# Mutating a nanobody against the toxin RelE

The starting design is a nanobody modelled with its CDR2 and CDR3 loops against RelE, a bacterial addiction module toxin.

RelE: MRIVNRQITDQAKRKYTDCKKSINCWITECEKVIWNTTQDIKNKYRTASFLHNNIVIFNIKGNTYRLVIKVAYKNKTVYIIWFGTHEDYQKKDWEKADKGATDE

Starting nanobody: QVQLQESGGGLVQAGGSLRLSCAASGTIVSNVGMGWYRQAPGKERELVAGIYLFNVKAYADSVKSRFTISRDNAKNTVYLQMNSLKPEDTAVYYCAAEVGYVGTPDYWGQGTQVTVSS

Modelled complex:
């Protein structure tokens, strides 16, 4: 997959130095493969969460960190959205669509 | 230097509406995670709403369907539309920015008081 918004993972490696190897491992694996469906991701990343609008949540360094992405399957592209600790992730309800937006 | 200026707070009766505005300078609101937080007396500051890349939005369960976060890129401003206000919504509301979309907010506004009377 092509990865866009790499500045977010670069910032994450600077802020959370203990996740650097785990982020680099995820980046390397993501760049080596093409995901055509959610099942392709789930086969490798069994604990990944799948939300509306092709948003996917990965566990990074066990359960310590969360990586939020958007997948464009047709364009074979991953957009980095957000990175943070498990605690910071839990404070956000990412599954709720806002009332003013229509998902489709 | 990122600066955030909230406006639109005030006193409102239960069931009423308010619209909060957050004018940003030193950053572009579409390039950072923007959010609204609130803090009631004796409570921790809590997320109310956030807006991220691709218009990905997040809300606290307590405000879902009543509050709407949005942004106007031309005015470099983020809004919180607050409908069906309840006394439990009384708090200081803070605009916040997550530079780099990593972790928690790095920059905070001064806050604006919202008071909902019964």
């Amino acid at each position: 997959m092509r990865i866009v918004n790499r500045q977010i993972t670069d910032q994450a490696k600077r802020k959370y130095t203990d996740c650097k190897k785990s982020i680099n491992c995820w980046i390397t694996e993501c760049e080596k493969v093409i995901w055509n469906t959610t099942q392709d991701i789930k086969n490798k990343y069994r604990t990944a969460s799948f939300l509306h609008n092709n948003i996917v949540i990965f566990n990074i360094k066990g359960n310590t960190y969360r990586l939020v992405i958007k997948v464009a399957y047709k364009n074979k592209t991953v957009y980095i959205i957000w990175f943070g600790t498990h605690e910071d992730y839990q404070k956000k309800d990412w599954e709720k669509a806002d009332k003013g937006a229509t998902d489709e | 230097q990122v600066q955030l200026q909230e406006s639109g707070g005030g006193l409102v009766q239960a069931g009423g509406s308010l619209r909060l505005s957050c004018a940003a300078s030193g950053t572009i609101v579409s390039n950072v995670g923007m959010g609204w937080y609130r803090q009631a007396p004796g409570k921790e500051r809590e997320l109310v709403a956030g807006i991220y890349l691709f218009n990905v939005k997040a809300y606290a369960d307590s405000v879902k369907s009543r509050f709407t976060i949005s942004r106007d890129n031309a005015k470099n401003t983020v809004y919180l539309q607050m409908n069906s206000l309840k006394p439990e919504d009384t708090a200081v509301y803070y605009c916040a920015a997550e530079v780099g979309y990593v972790g928690t907010p790095d920059y905070w506004g001064q806050g604006t008081q919202v008071t909902v009377s019964s």

Numbering runs sequentially along each chain, without an antibody scheme. CDR2 rests on RelE's Ile81, Trp82, Lys92 and Trp94, while CDR3 reaches the helix carrying Ile8 and bonds to Phe83's backbone. All structures and binding outcomes here are computed, and none has been measured.

Each step mutates the running best, initially this design. Mutated residues are the nanobody's, and the partners they touch are RelE's.

## Step 1: Tyr101Leu

Q: In CDR3, Tyr101 lies against Ile8 and Trp82 and bonds backbone to backbone with Phe83. What does tyrosine 101 to leucine do?

A: The modelled interface improves, making this the running best. Leucine keeps Ile8 and the backbone bond but loses Trp82, so a smaller hydrophobic group apparently suffices.

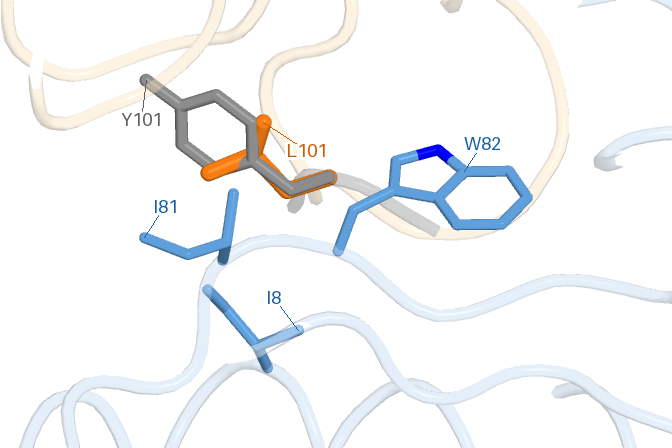
Tyr101Leu beside Ile8, Ile81 and Trp82, with the old side chain gray, the new orange and RelE's residues blue. Only one of the repeated predictions is pictured each time, with dashes for its possible hydrogen bonds; the text counts only contacts that most of the models share.

## Step 2: Leu101Ile and Gly103Gln

Q: Leu101 touches Ile8, and neighbouring Gly103 hydrogen-bonds to Trp82 and Phe83. How do leucine 101 to isoleucine and glycine 103 to glutamine fare?

A: The pair is predicted to impair binding and is dropped. No reliable pose emerges, and either mutation could be responsible.

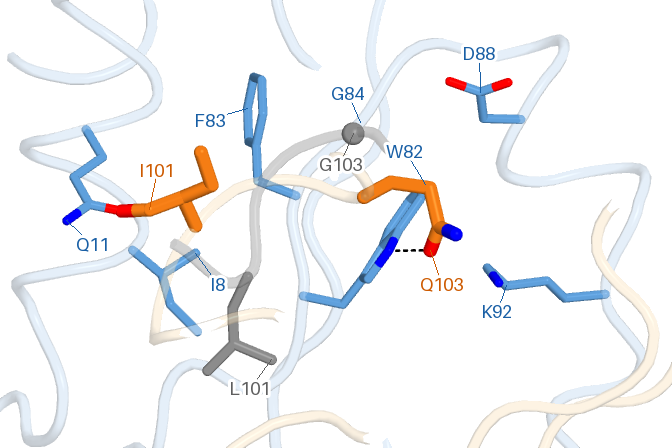
Leu101Ile and Gly103Gln near Ile8, Trp82 and Phe83.

## Step 3: Ala58Ser

Q: CDR2's Ala58 sits against Lys92 and Trp94. What about alanine 58 to serine?

A: Predicted binding is about the same, so alanine stays. Serine hydrogen-bonds to Lys92's backbone but loses the Trp94 contact, perhaps an even trade.

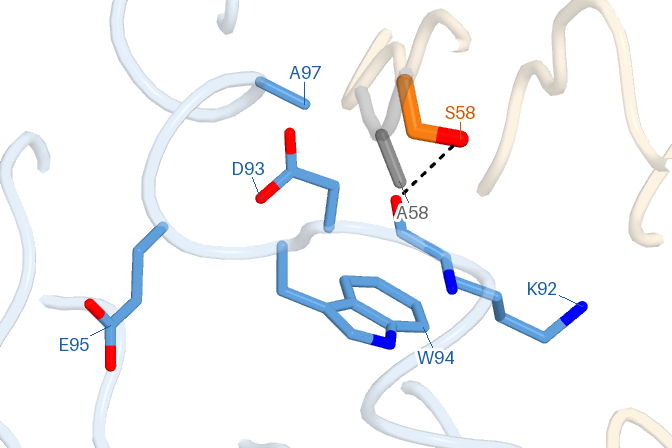
Ala58Ser beside Lys92 and Trp94.

## Step 4: Val56Ile and Leu101Asp

Q: CDR2's Val56 meets Ile55 and Trp94, while Leu101 meets Ile8. What follows from valine 56 to isoleucine plus leucine 101 to aspartate?

A: The modelled interface deteriorates sharply, leaving no trustworthy pose, and neither is kept. A charge against hydrophobic Ile8 is a plausible cause, though not isolated here.

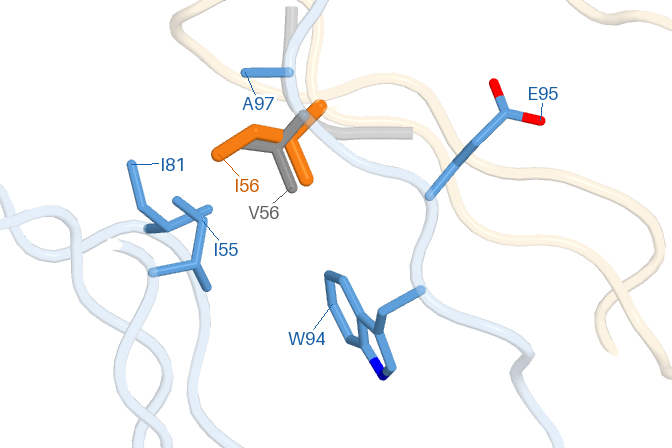
Val56Ile near Ile55, Ile81 and Trp94.

## Step 5: Tyr59Gly

Q: CDR2's Tyr59 touches Glu95 and shares a backbone hydrogen bond with Asp93. What happens with tyrosine 59 to glycine?

A: It is predicted to diminish binding greatly and is discarded. The model finds no dependable pose, possibly because glycine makes this stretch of backbone too flexible.

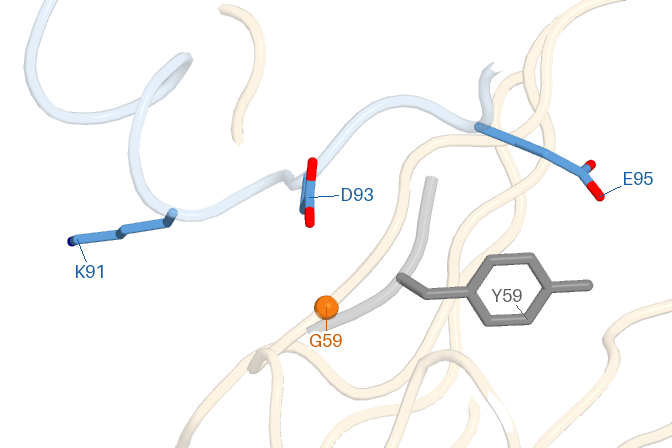
Tyr59Gly, laid onto the earlier pose, near Asp93 and Glu95.

## Step 6: Gly103Tyr

Q: Gly103 bonds to Trp82 and Phe83 through its backbone. How does glycine 103 to tyrosine fare?

A: Predicted binding falls steeply, with no credible pose, so glycine stays. The loop probably runs too close to RelE to fit a ring.

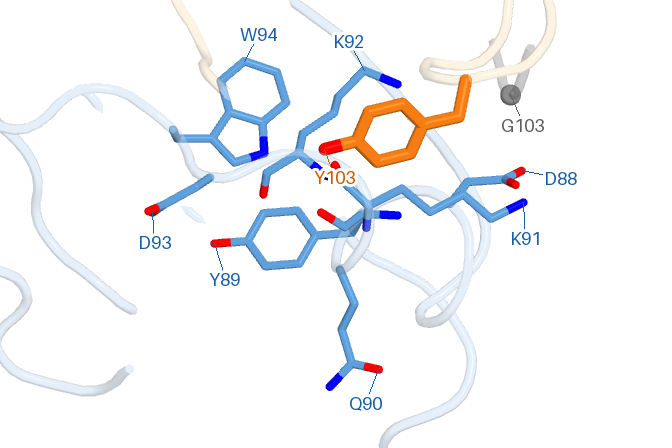
Gly103Tyr, laid onto the earlier pose, near Asp88 and Lys92.

## Step 7: Val102Thr

Q: CDR3's Val102 nestles against Ile8, Gln11, Ala12 and Tyr16. What does valine 102 to threonine do?

A: It is predicted to boost binding and joins the running best. Threonine still touches Gln11 and Ala12, and its backbone hydrogen-bonds to Lys15 and Tyr16. The nanobody's Thr104 also bonds to Lys15. A similarly shaped but more polar residue may suit this partly polar spot.

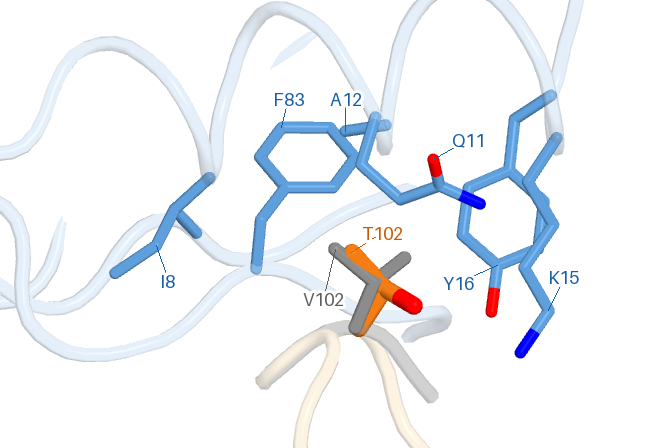
Val102Thr beside Gln11, Ala12, Lys15 and Tyr16.

## Step 8: Ala58Ser

Q: Ala58 now rests only on Lys92. What does alanine 58 to serine do in this setting?

A: The modelled interface is essentially unchanged, and alanine remains. Serine bonds to Lys92's backbone, and the nanobody's Tyr52 and Glu98 engage that lysine too. Lost contacts with Trp82 and Glu95 may offset these gains.

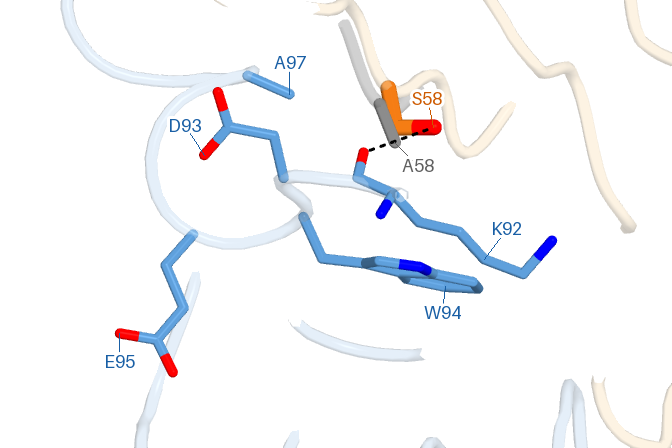
Ala58Ser near Lys92, Asp93 and Trp94.

## Step 9: Phe54Asn and Gly103Thr

Q: CDR2's Phe54 lies on Lys70, Tyr79 and Ile81, while Gly103 now only skims Trp82 and nearby residues. What about phenylalanine 54 to asparagine with glycine 103 to threonine?

A: The pair is predicted to impair binding severely and is dropped, with no reliable pose. Losing the ring's packing, crowding position 103, or both could explain it.

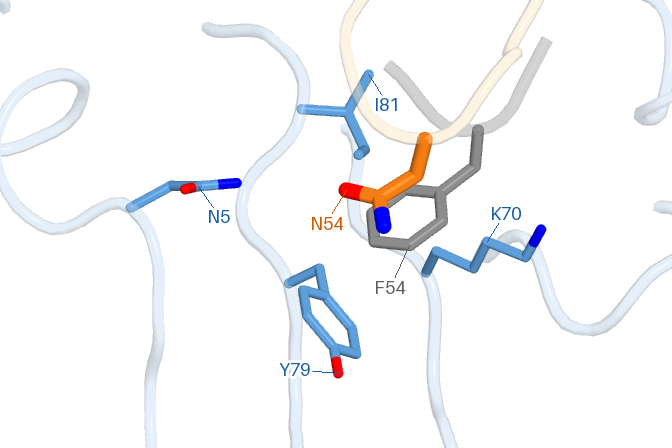
Phe54Asn near Lys70, Tyr79 and Ile81.

## Step 10: Ala58Asn and Leu101Phe

Q: Ala58 contacts Lys92, and Leu101 currently touches both Ile8 and Trp82. How do alanine 58 to asparagine and leucine 101 to phenylalanine fare?

A: The modelled interface deteriorates greatly, yielding no convincing pose, and both are discarded. Position 101 accommodated tyrosine earlier, so suspicion leans toward asparagine's bulk, without proof.

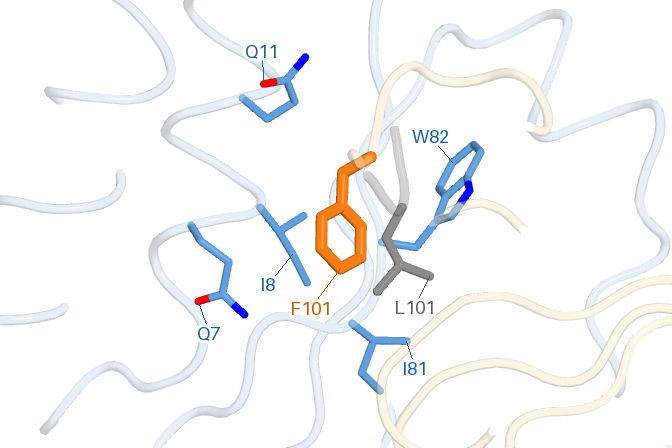
Leu101Phe, laid onto the earlier pose, near Ile8 and Trp82.

## Step 11: Val56Ile and Lys57Arg

Q: Val56 touches Ile55 and Trp94, and Lys57 shares a backbone bond with Glu95. What follows from valine 56 to isoleucine plus lysine 57 to arginine?

A: Together they are predicted to improve binding, and both carry forward. Isoleucine additionally reaches Ile81, while arginine only brushes the target. Fuller hydrophobic packing may be the reason, and isoleucine's fit here points toward aspartate as step 4's problem.

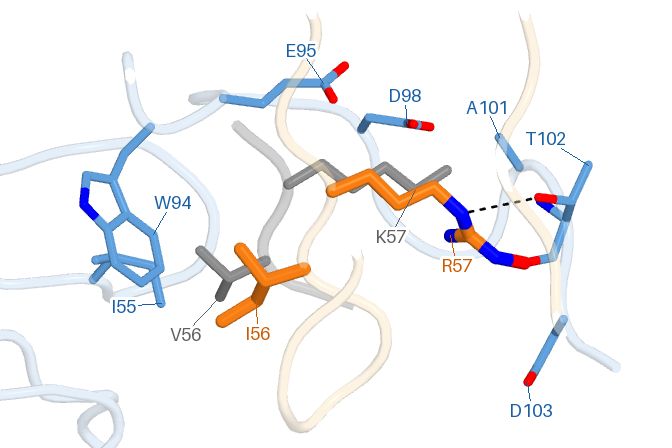
Val56Ile and Lys57Arg near RelE's Ile55, Trp94, Glu95 and Asp98.

## Step 12: Asn55Asp and Thr104Glu

Q: CDR2's Asn55 hydrogen-bonds to RelE's Asp103, and CDR3's Thr104 grazes Asp88. What about asparagine 55 to aspartate with threonine 104 to glutamate?

A: Predicted binding drops sharply, so neither stays. Asp55 has no lasting contact, and Glu104 sits near the likewise negative Asp88, which suggests repulsion.

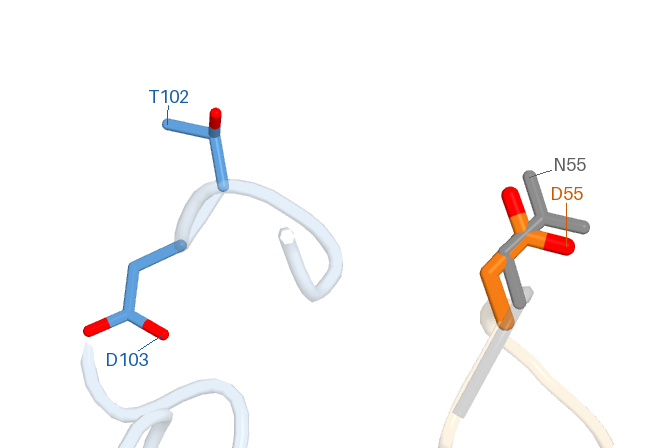
Asn55Asp near RelE's Thr102 and Asp103.

## Step 13: Leu53Pro and Ala58Ser

Q: CDR2's Leu53 leans on Ile81, while Ala58 lightly touches Lys92 through Glu95. What do leucine 53 to proline and alanine 58 to serine do?

A: The modelled interface improves greatly, giving a new running best. Proline hardly meets Ile81, serine bonds to Lys92's backbone, and the framework's Asp61 gains a salt bridge to Lys96. Serine alone was neutral earlier, so proline may help by stiffening the loop, though the contacts cannot establish that.

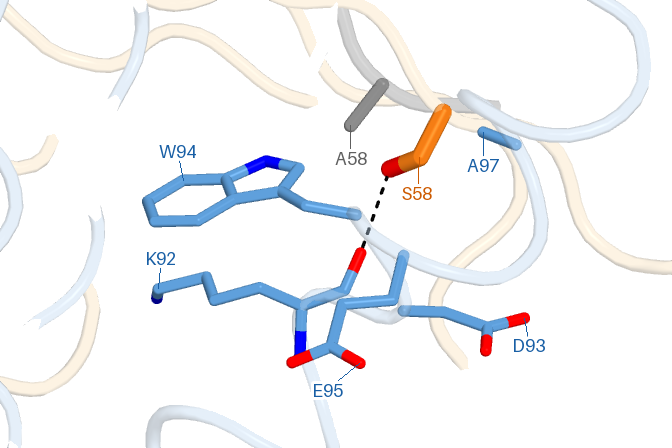
Ala58Ser beside Lys92 and Trp94.

## Step 14: Glu98Ile and Thr104Lys

Q: CDR3's Glu98 hydrogen-bonds to Trp82 and forms a salt bridge with Lys92, while Thr104 skims Asp88 and Lys92. How do glutamate 98 to isoleucine and threonine 104 to lysine fare?

A: They are predicted to diminish binding greatly and are dropped, with no dependable pose. Lys92 would lose an acidic partner and gain a positive neighbour, and either could hurt.

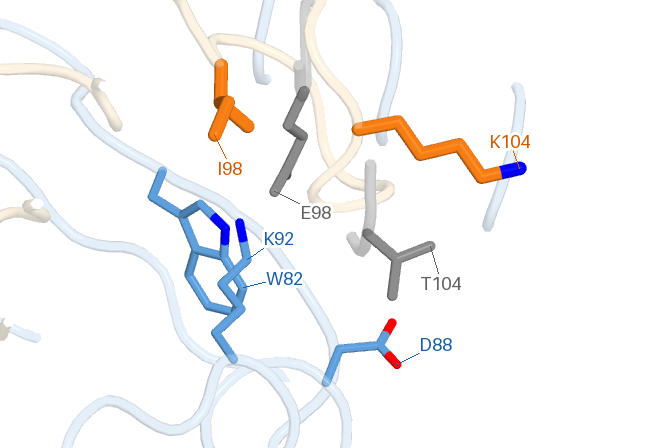
Glu98Ile and Thr104Lys near Trp82, Asp88 and Lys92.

## Step 15: Asn55Asp

Q: Asn55 now has no persistent partner. What does asparagine 55 to aspartate do alone?

A: Predicted binding holds about level, and asparagine stays. Aspartate also finds no partner. This hints that Glu104 drove step 12's loss, although the design has since changed.

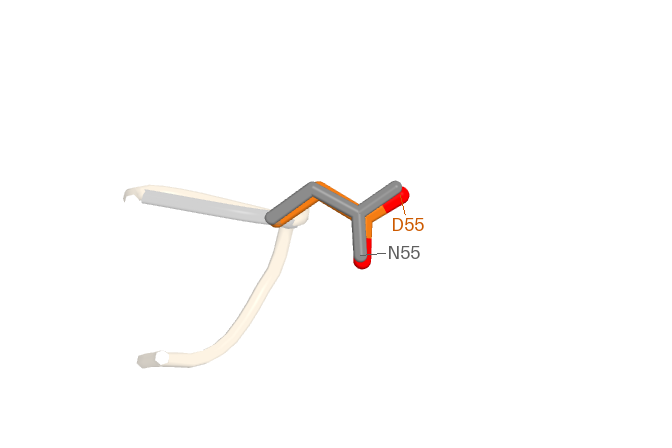
Asn55Asp, with no RelE residue close enough to draw.

## Step 16: Ser58Gly

Q: Ser58 hydrogen-bonds to Lys92's backbone. What happens with serine 58 to glycine?

A: The modelled interface deteriorates, so serine remains. That bond disappears, along with the links from the nanobody's Tyr52 and Glu98 to Lys92 and from Asp61 to Lys96. New contacts elsewhere do not compensate, suggesting serine now steadies this network.

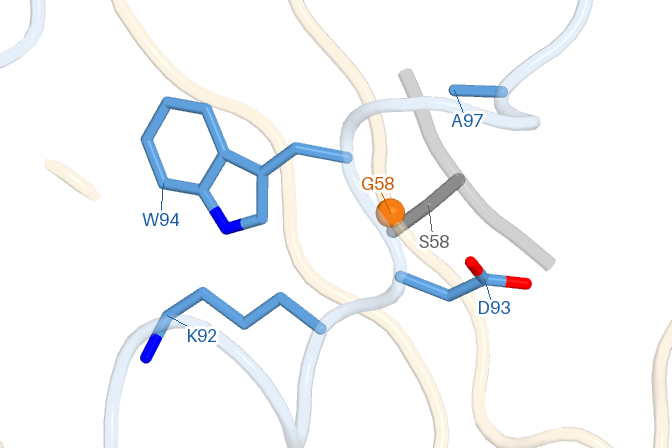
Ser58Gly near Lys92 and Trp94.

## Step 17: Tyr59Glu and Thr104Gln

Q: Tyr59 now just grazes Asp93, and Thr104 grazes Asp88 and Lys92. What about tyrosine 59 to glutamate with threonine 104 to glutamine?

A: The pair is predicted to boost binding and is kept. Glutamate makes only faint contact, while glutamine hydrogen-bonds to Asp88 and the nanobody's Ser58 gains a bond to Trp94. A neutral amide plausibly suits Asp88, though neither mutation is tested alone.

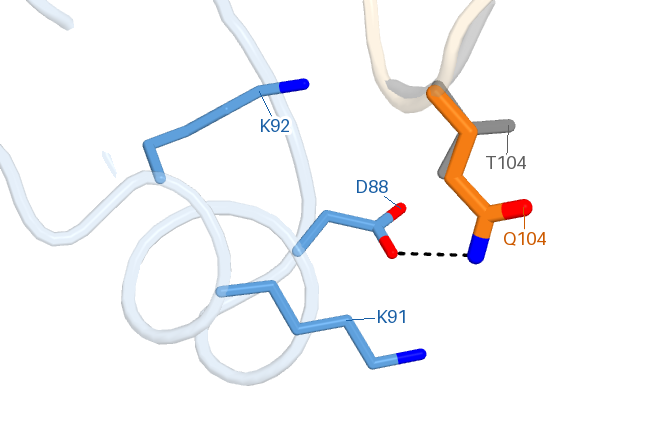
Thr104Gln beside Asp88, Lys91 and Lys92.

## The final design

Step 17 gives the overall best design, with a confidently modelled interface and far better predicted binding than the start. It carries Leu53Pro, Val56Ile, Lys57Arg, Ala58Ser, Tyr59Glu, Tyr101Leu, Val102Thr and Thr104Gln.

Final nanobody: QVQLQESGGGLVQAGGSLRLSCAASGTIVSNVGMGWYRQAPGKERELVAGIYPFNIRSEADSVKSRFTISRDNAKNTVYLQMNSLKPEDTAVYYCAAEVGLTGQPDYWGQGTQVTVSS

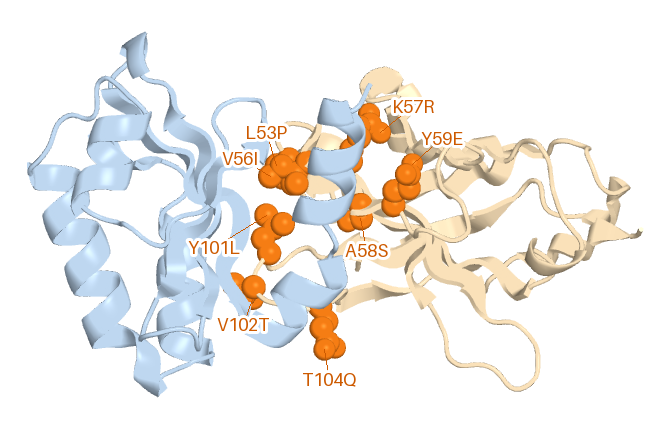
The final complex, with RelE pale blue, the nanobody pale orange and mutated side chains as orange spheres.

## What RelE wants from a binder

The predictions favor hydrophobic side chains on RelE's nonpolar patches: the nanobody's Phe54 on Tyr79 and Ile81, Ile56 on Ile55, Ile81 and Trp94, and Leu101 on Ile8 and Trp82.

They favor polar partners around those patches. The nanobody's Tyr52, small Ser58 and acidic Glu98 converge on RelE's Lys92, while Asp61 pairs with Lys96. Thr102 suits the site by Lys15 and Tyr16, and neutral Gln104 meets Asp88. Proline at 53 appears useful alongside Ser58.

In the nanobody, the predictions argue against glycine at 58 or 59 and against replacing Gly103 with anything bulky. On weaker evidence from paired mutations, they also disfavor an acid at 101 or 104 and the loss of Phe54 or Glu98.